Side-chain replacements in a minibinder against ribonuclease P protein component 4

The target was ribonuclease P protein component 4 from Thermoprotei.

Target sequence: MPKSKLSVLREIARERIILLYKLAVERARKGDHVLARRYVEIMLKISAKARVKPPRYIRRGYCRSCKIPLIPGVTSRVRVRSKGSVTRVVVSCLACGWMRRYVVKT

Starting binder sequence: QQQQQQHRKKILRLLRKTFKDYSDAQIIFFLHQFLPDDDDDDEEEIINGMQIYFGDLDEAEIKKAAKEYIEYRKQ

Co-folded model of the target and the binder:
Amino acid sequence: MPKSKLSVLREIARERIILLYKLAVERARKGDHVLARRYVEIMLKISAKARVKPPRYIRRGYCRSCKIPLIPGVTSRVRVRSKGSVTRVVVSCLACGWMRRYVVKT
Amino acid sequence: QQQQQQHRKKILRLLRKTFKDYSDAQIIFFLHQFLPDDDDDDEEEIINGMQIYFGDLDEAEIKKAAKEYIEYRKQ
């Protein structure tokens, strides 16, 4: 059976989302923050229009405030603190100061 | 508790071998990219994310690390 037109369009959108995030990371590693943010912004517009949820590593991989890709040691700082069965991760955007906290249950 | 700490140490030790040029903070950030969420146990997504962040590594090493991480998450 042929794939539906909508299914094909969603597959193309997912591939574009992944490609754009990869390009954003490459630009951010080279210090081109402007183009890196632009790639993330385009990626997010494609995701919204096609109603395609990006993979988790992408959803958690950019600053929600300034849209820069979060790359530990380059554009972000990651702190890890464990207490008992709970691990707390704090990710800070070095470009704009935004931070996000994750709690990991073990 | 002790069994889960031993498991976590094992997976970090494995990931350090695979990602030896990366800091513990980078590795731990990666683990949190793939930690349980309500839609997220796809091995292929984990492999793709690892390839993007650790793009200079051999695909076979990344696949092995992804499988070990998935087994870590089941516990």
């Amino acid at each position: 059976m042929p794939k539906s037109k909508l299914s094909v369009l969603r597959e193309i959108a997912r591939e574009r989302i992944i490609l754009l995030y990869k390009l954003a990371v490459e630009r951010a590693r080279k210090g081109d923050h402007v183009l890196a943010r632009r790639y993330v912004e385009i990626m997010l517009k494609i995701s919204a229009k096609a109603r395609v949820k990006p993979p988790r590593y992408i959803r958690r991989g950019y600053c929600r405030s300034c849209k820069i890709p979060l790359i530990p040691g380059v554009t972000s700082r990651v702190r890890v603190r464990s207490k008992g069965s709970v691990t707390r991760v704090v990710v800070s955007c070095l470009a704009c100061g935004w931070m996000r906290r994750y709690v990991v249950k073990t | 508790q002790q069994q889960q700490q031993q498991h976590r140490k094992k997976i970090l030790r494995l990931l350090r071998k695979t990602f030896k040029d990366y800091s513990d903070a980078q590795i731990i950030f990666f683990l949190h990219q793939f930690l349980p969420d309500d839609d997220d146990d796809d091995e292929e997504e984990i492999i793709n994310g690892m390839q993007i962040y650790f793009g200079d590594l051999d695909e076979a090493e990344i696949k092995k690390a992804a499988k070990e991480y998935i087994e870590y998450r089941k516990q």

All structures and outcomes described here were computed, and they remain predictions untested by experiment.

The first variant carried Q33→L and was predicted to bind better than the starting design. The starting binder had no reliable placement on the target, whereas L33, in its second helix, lay against target Y102. A nonpolar side chain probably gave the helix a foothold. This variant became the incumbent, the best design so far and the parent of the next.

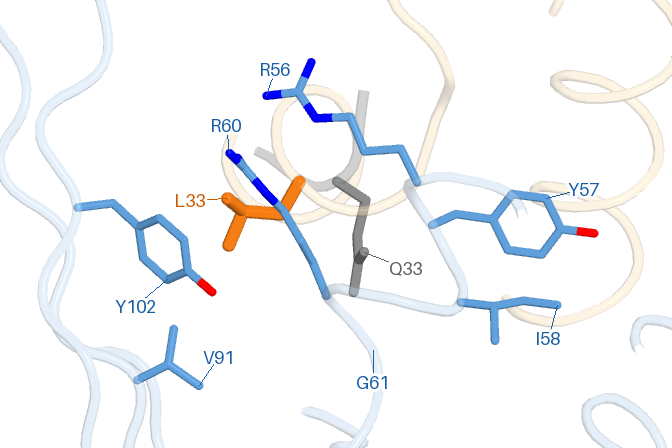
Q33→L near target Y57, R60 and Y102, with the old side chain in gray, the new one in orange and target residues in blue. Dashes in these pictures mark polar contacts in a single prediction; the description keeps to bonds found in a majority of the models.

With A25→Q + H32→Y + L35→F + G49→A, predicted binding rose, and all four replacements were kept. The old residues had only grazed the target. Now Q25 lay along target P72, R77 and V78 and hydrogen-bonded to the V78 backbone, the backbones of Y32 and F35 bonded to target R60, and A49 in the third helix met target Y57. The binder also shifted, bringing I28 onto target V80 and V89 and taking L33 off target Y102. No single replacement could be credited.

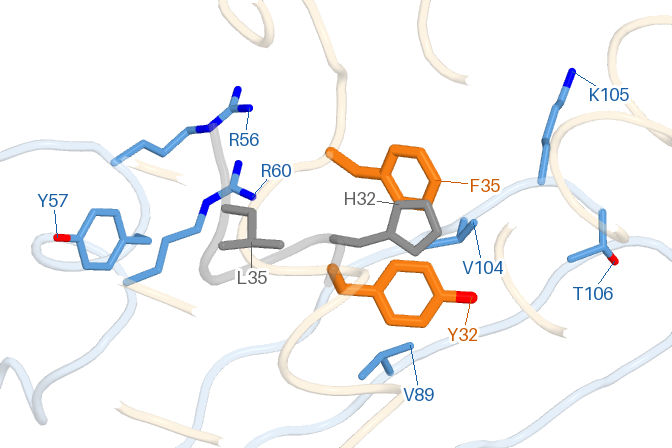
H32→Y and L35→F near target R56, R60 and V89.

Under F29→N + F34→A + F35→M + E44→Y, modelled binding was severely impaired, and the complex lost any dependable arrangement. Binder F29 had nestled among target L70, P72, V78 and V91, and F34 had rested on target Y57. F35 had bonded through its backbone, and E44 had no lasting contact. Removing the rings at 29 and 34 was a plausible cause, though neither was tested alone here.

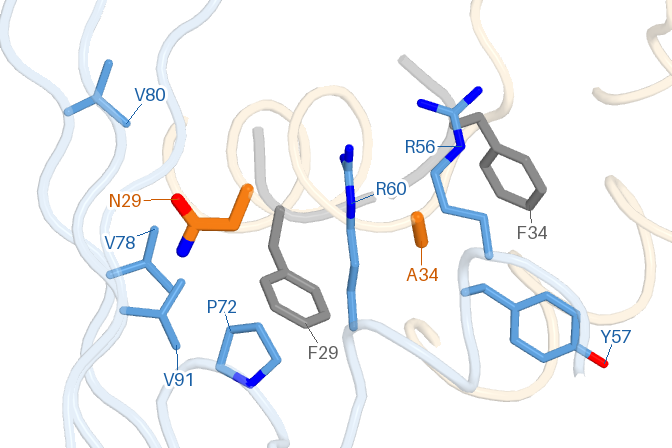
F29→N and F34→A near target Y57, P72, V78 and V91.

With L33→F, the binder was expected to rank far below the incumbent. L33 had fitted against target Y57 and R60. The phenylalanine touched R60 and Y102 instead, and the binder moved, gaining some packing elsewhere but losing the contact of I28 with target V89 and the backbone bond of Y32 to target R60. The ring was probably too bulky for the existing fit.

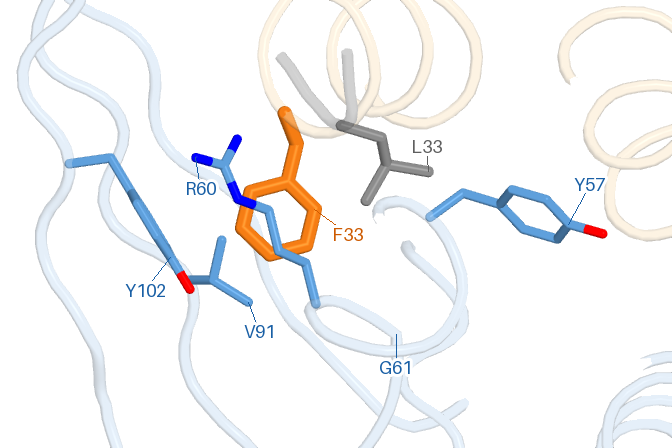
L33→F near target Y57, R60 and Y102.

For F29→Y + D39→E + E45→P + A49→N, predicted affinity declined steeply, and no convincing complex remained. D39 had made no regular contact, but the other replacements all carried risks. Tyrosine brought a hydroxyl to the nonpolar site of F29. Proline removed the salt bridge from E45 to target R14 and could distort the third helix, while asparagine crowded the place where A49 met target Y57.

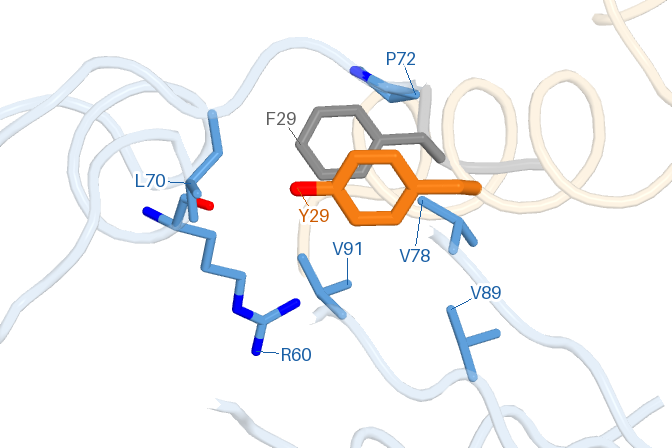
F29→Y near target L70, P72, V78 and V91.

Given A49→D alone, the binder was predicted to bind far worse, again without a settled position. The methyl group of alanine had sat against target Y57. A larger, charged group was probably hard to accommodate there, which would also fit the preceding result with asparagine.

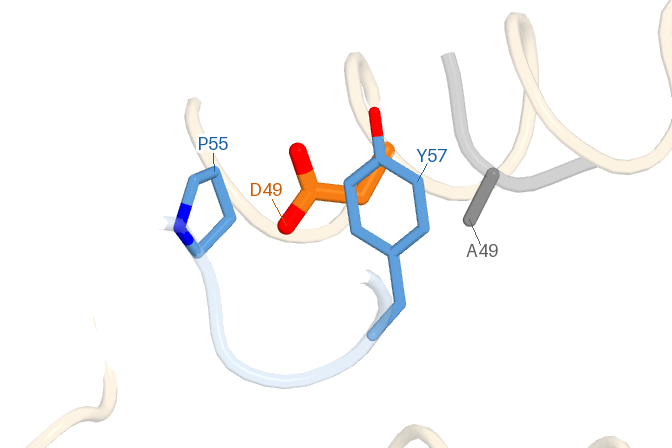
A49→D near target P55 and Y57.

Next to the incumbent, the I28→V + L33→N + F35→I + E68→Q variant bound worse in the model. V28 still reached target V80 but not V89. N33 kept contact with target R60 and gained a backbone bond to R56, but left Y57. I35 only brushed the target, without the backbone bond F35 had made, and position 68 stayed out of contact. The losses could not be ranked from this variant.

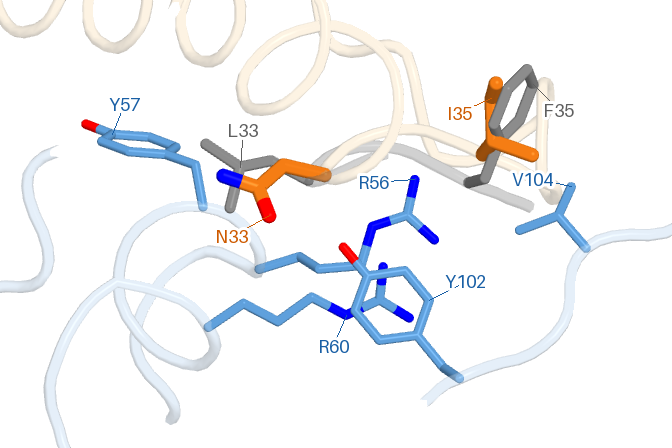
L33→N and F35→I near target R56, Y57, R60 and Y102.

With I52→Y, computed binding dropped sharply and the binder could no longer be placed with confidence. I52, in the third helix, had packed against Y21, K22 and V25 of a target helix, its backbone bonding to target R29. The site apparently suited a compact aliphatic group better than a long ring with a polar tip.

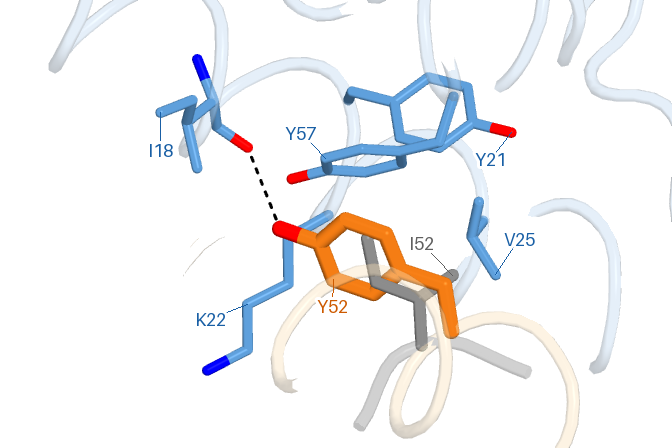
I52→Y near target Y21, K22 and V25.

Under L33→Q, which restored the original residue, predicted binding was impaired. Q33 formed hydrogen bonds with target R60 and Y102, but gave up the leucine's packing on target Y57, and F35 lost its backbone bond to target R60. New hydrogen bonds need not help, since polar groups must first shed water to form them. As in the first variant, leucine was preferred.

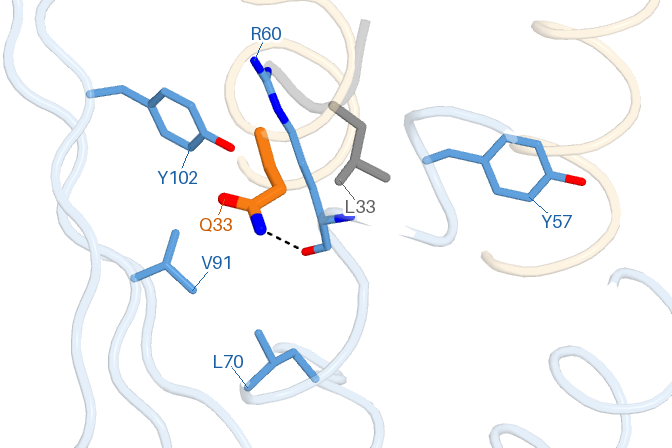
L33→Q near target Y57, R60 and Y102.

With Q25→I, the binder was expected to rank below the incumbent. Isoleucine retained only the packing on target V78, losing P72, R77 and the hydrogen bond to the V78 backbone, and the binder shifted. Here a polar side chain seemed useful, probably because its amide could pair with the exposed backbone of a target strand.

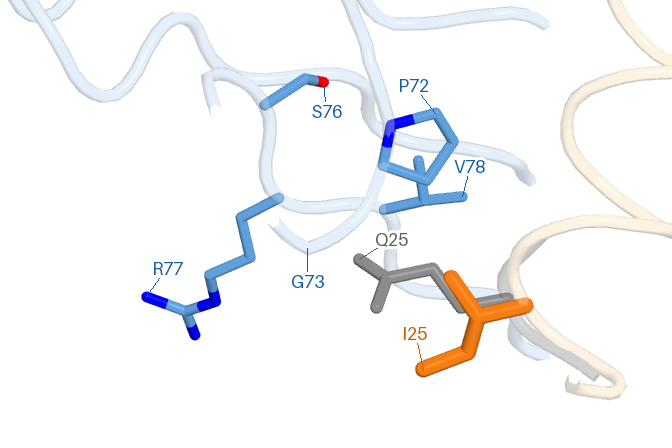
Q25→I near target P72, R77 and V78.

For F35→I alone, predicted affinity improved, and this variant became the incumbent. In the loop after the second helix, I35 kept the backbone bond to target R60, added one to Y102, and packed on target Y102 and V104. The branched side chain seemed to fit this strand better than the ring had. The earlier setback involving F35→I therefore probably arose from its companions or from the combination.

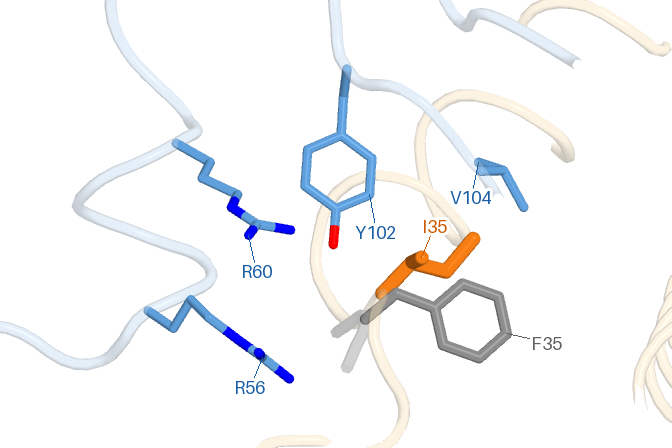
F35→I near target R60, Y102 and V104.

Given Y32→M, the binder was predicted to bind about as well as before, and tyrosine was retained. M32 kept the backbone bond to target R60 and the packing on V89 and Y102, but no longer packed on R60 or V91. I35 also lost its hold on target Y102 and V104. The lost contacts did not explain the level result, which suggested that a ring was not essential at position 32.

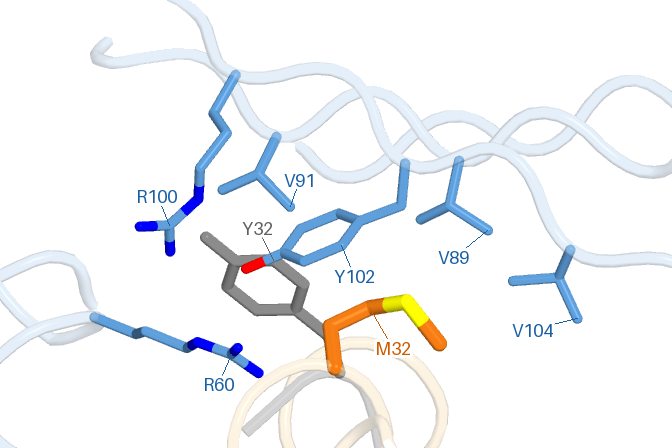
Y32→M near target R60, V89, V91 and Y102.

Next to the incumbent, the Q4→E + I28→V + D39→E + Y69→M variant bound better in the model, and it was carried forward. Unlike D39, the longer E39 formed salt bridges with target K53 and R59, and its backbone bonded to target R56. Nearby, binder D37 also paired with that arginine. V28 kept target V78 and V80 but lost V89, E4 scarcely reached target K105, and position 69 remained out of contact. Charge pairing by the acidic loop was a plausible, though unisolated, source of the gain.

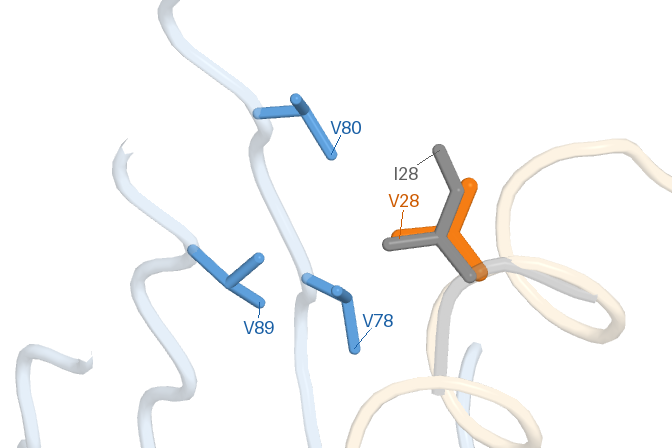
I28→V near target V78, V80 and V89.

With P36→G + D42→S + E45→D + Y53→F, predicted binding rose, giving a new incumbent. P36 had hardly touched target R56, whereas the more flexible G36 made a backbone bond to it. S42 gave up a marginal contact with target R14, while D45 preserved the salt bridge to R14 and the packing on P55 and Y57. F53 packed on target Y21, having lost the tyrosine's hydrogen bonds to Y21 and the L70 backbone and its contact with P72. Elsewhere, V28 regained target V89 and Y32 bonded to target R100. The benefit could be assigned only to the set.

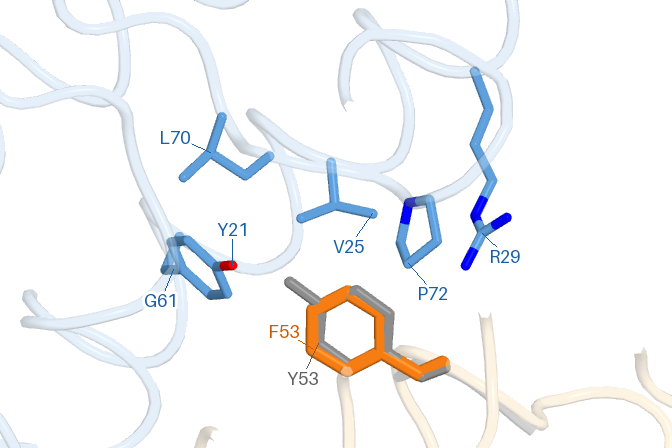
Y53→F near target Y21, L70 and P72.

Under L14→I, modelled binding was impaired. Neither residue at this position in the binder's first helix made steady contact with the target, so contacts offered no explanation. Isoleucine favors helices less than leucine does and may have disturbed the binder's own fold.

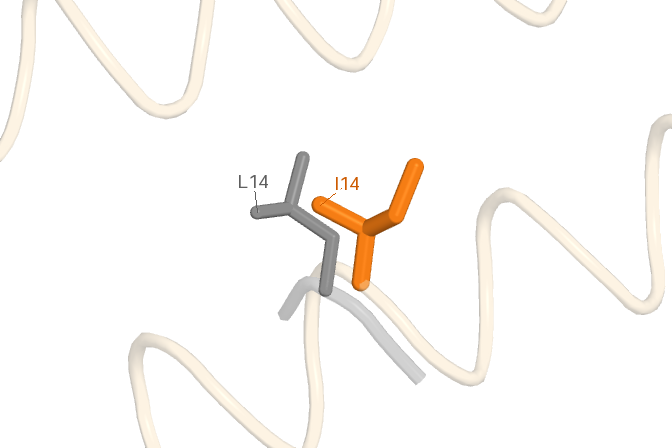
L14→I in the binder, with no target residue close enough to be drawn.

With Q1→P + R8→D + E39→D + D41→E, the binder was expected to rank below the incumbent. Position 1 stayed clear of the target, D8 kept the arginine's contacts with target V104 and the K105 backbone, and E41 kept the salt bridge to target R56. The shorter D39, however, lost both the bridge to target R59 and the backbone bond to R56. G36 also lost its bond to target R56, and Y32 its bond to R100. This was consistent with a need for glutamate's reach at 39, without proving it.

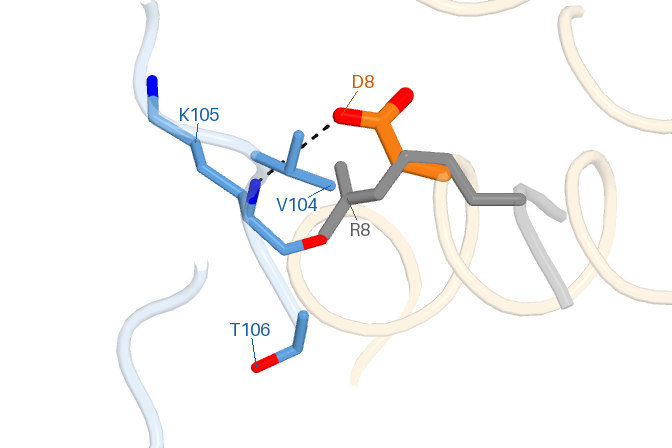
R8→D near target V104, K105 and T106.

For F29→R, predicted affinity declined greatly. The arginine still lay against target P72, V78 and V91 and bonded to the backbone of target R60, but it lost L70. Binder R8 also came away from target V104 and K105, and V28 from target V78. Placing a charge in a nonpolar site on an already basic target was probably costly.

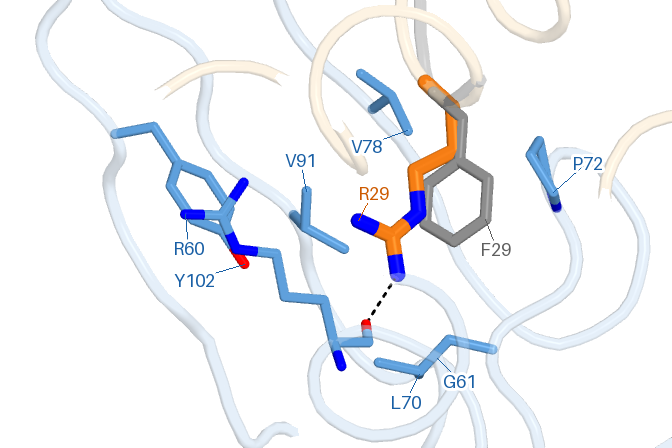
F29→R near target R60, L70, P72, V78 and V91.

The best design overall was thus the incumbent formed by P36→G + D42→S + E45→D + Y53→F. It had a confidently modelled interface and was predicted to bind far better than the starting design.

Final binder sequence: QQQEQQHRKKILRLLRKTFKDYSDQQIVFFLYLFIGDDEDDSEEDIINAMQIFFGDLDEAEIKKAAKEMIEYRKQ

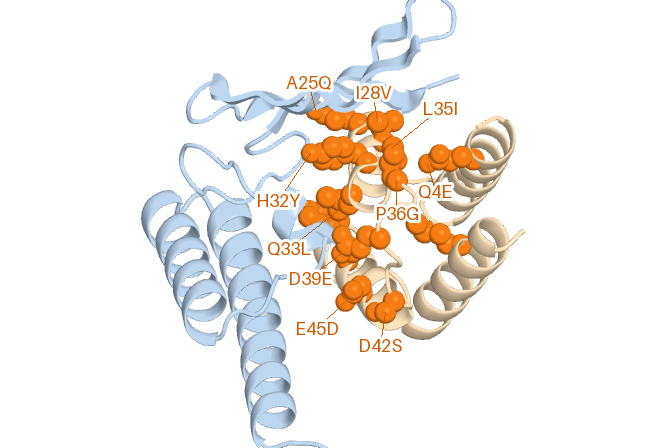
The final complex, with the target in pale blue, the binder in pale orange and the side chains that differ from the start as orange spheres.

For this target, the predictions favored a nonpolar core supplied by the binder's second helix. Phenylalanine at 29 occupied the site formed by target L70, P72, V78 and V91, leucine at 33 met target Y57 and R60, and isoleucine at 35, just beyond the helix, met target Y102. Position 32 accepted tyrosine or methionine, while position 25 favored a glutamine able to bond to the target V78 backbone. In the third helix, the preferred residues were a small alanine at 49 against target Y57 and an aliphatic isoleucine at 52 against target Y21, K22 and V25.

Around this core, the favored designs paired acidic residues with target arginines: D38 and D41 with R56, E39 with R59, and D45 with R14. Backbone groups from binder positions 32 to 39 also bonded to target R56 and R60, although these features were not tested in isolation. The predictions argued against polar or charged replacements at binder positions 29, 33 and 49, aromatic rings at 33 and 52, and isoleucine at 25 or at the noncontacting position 14.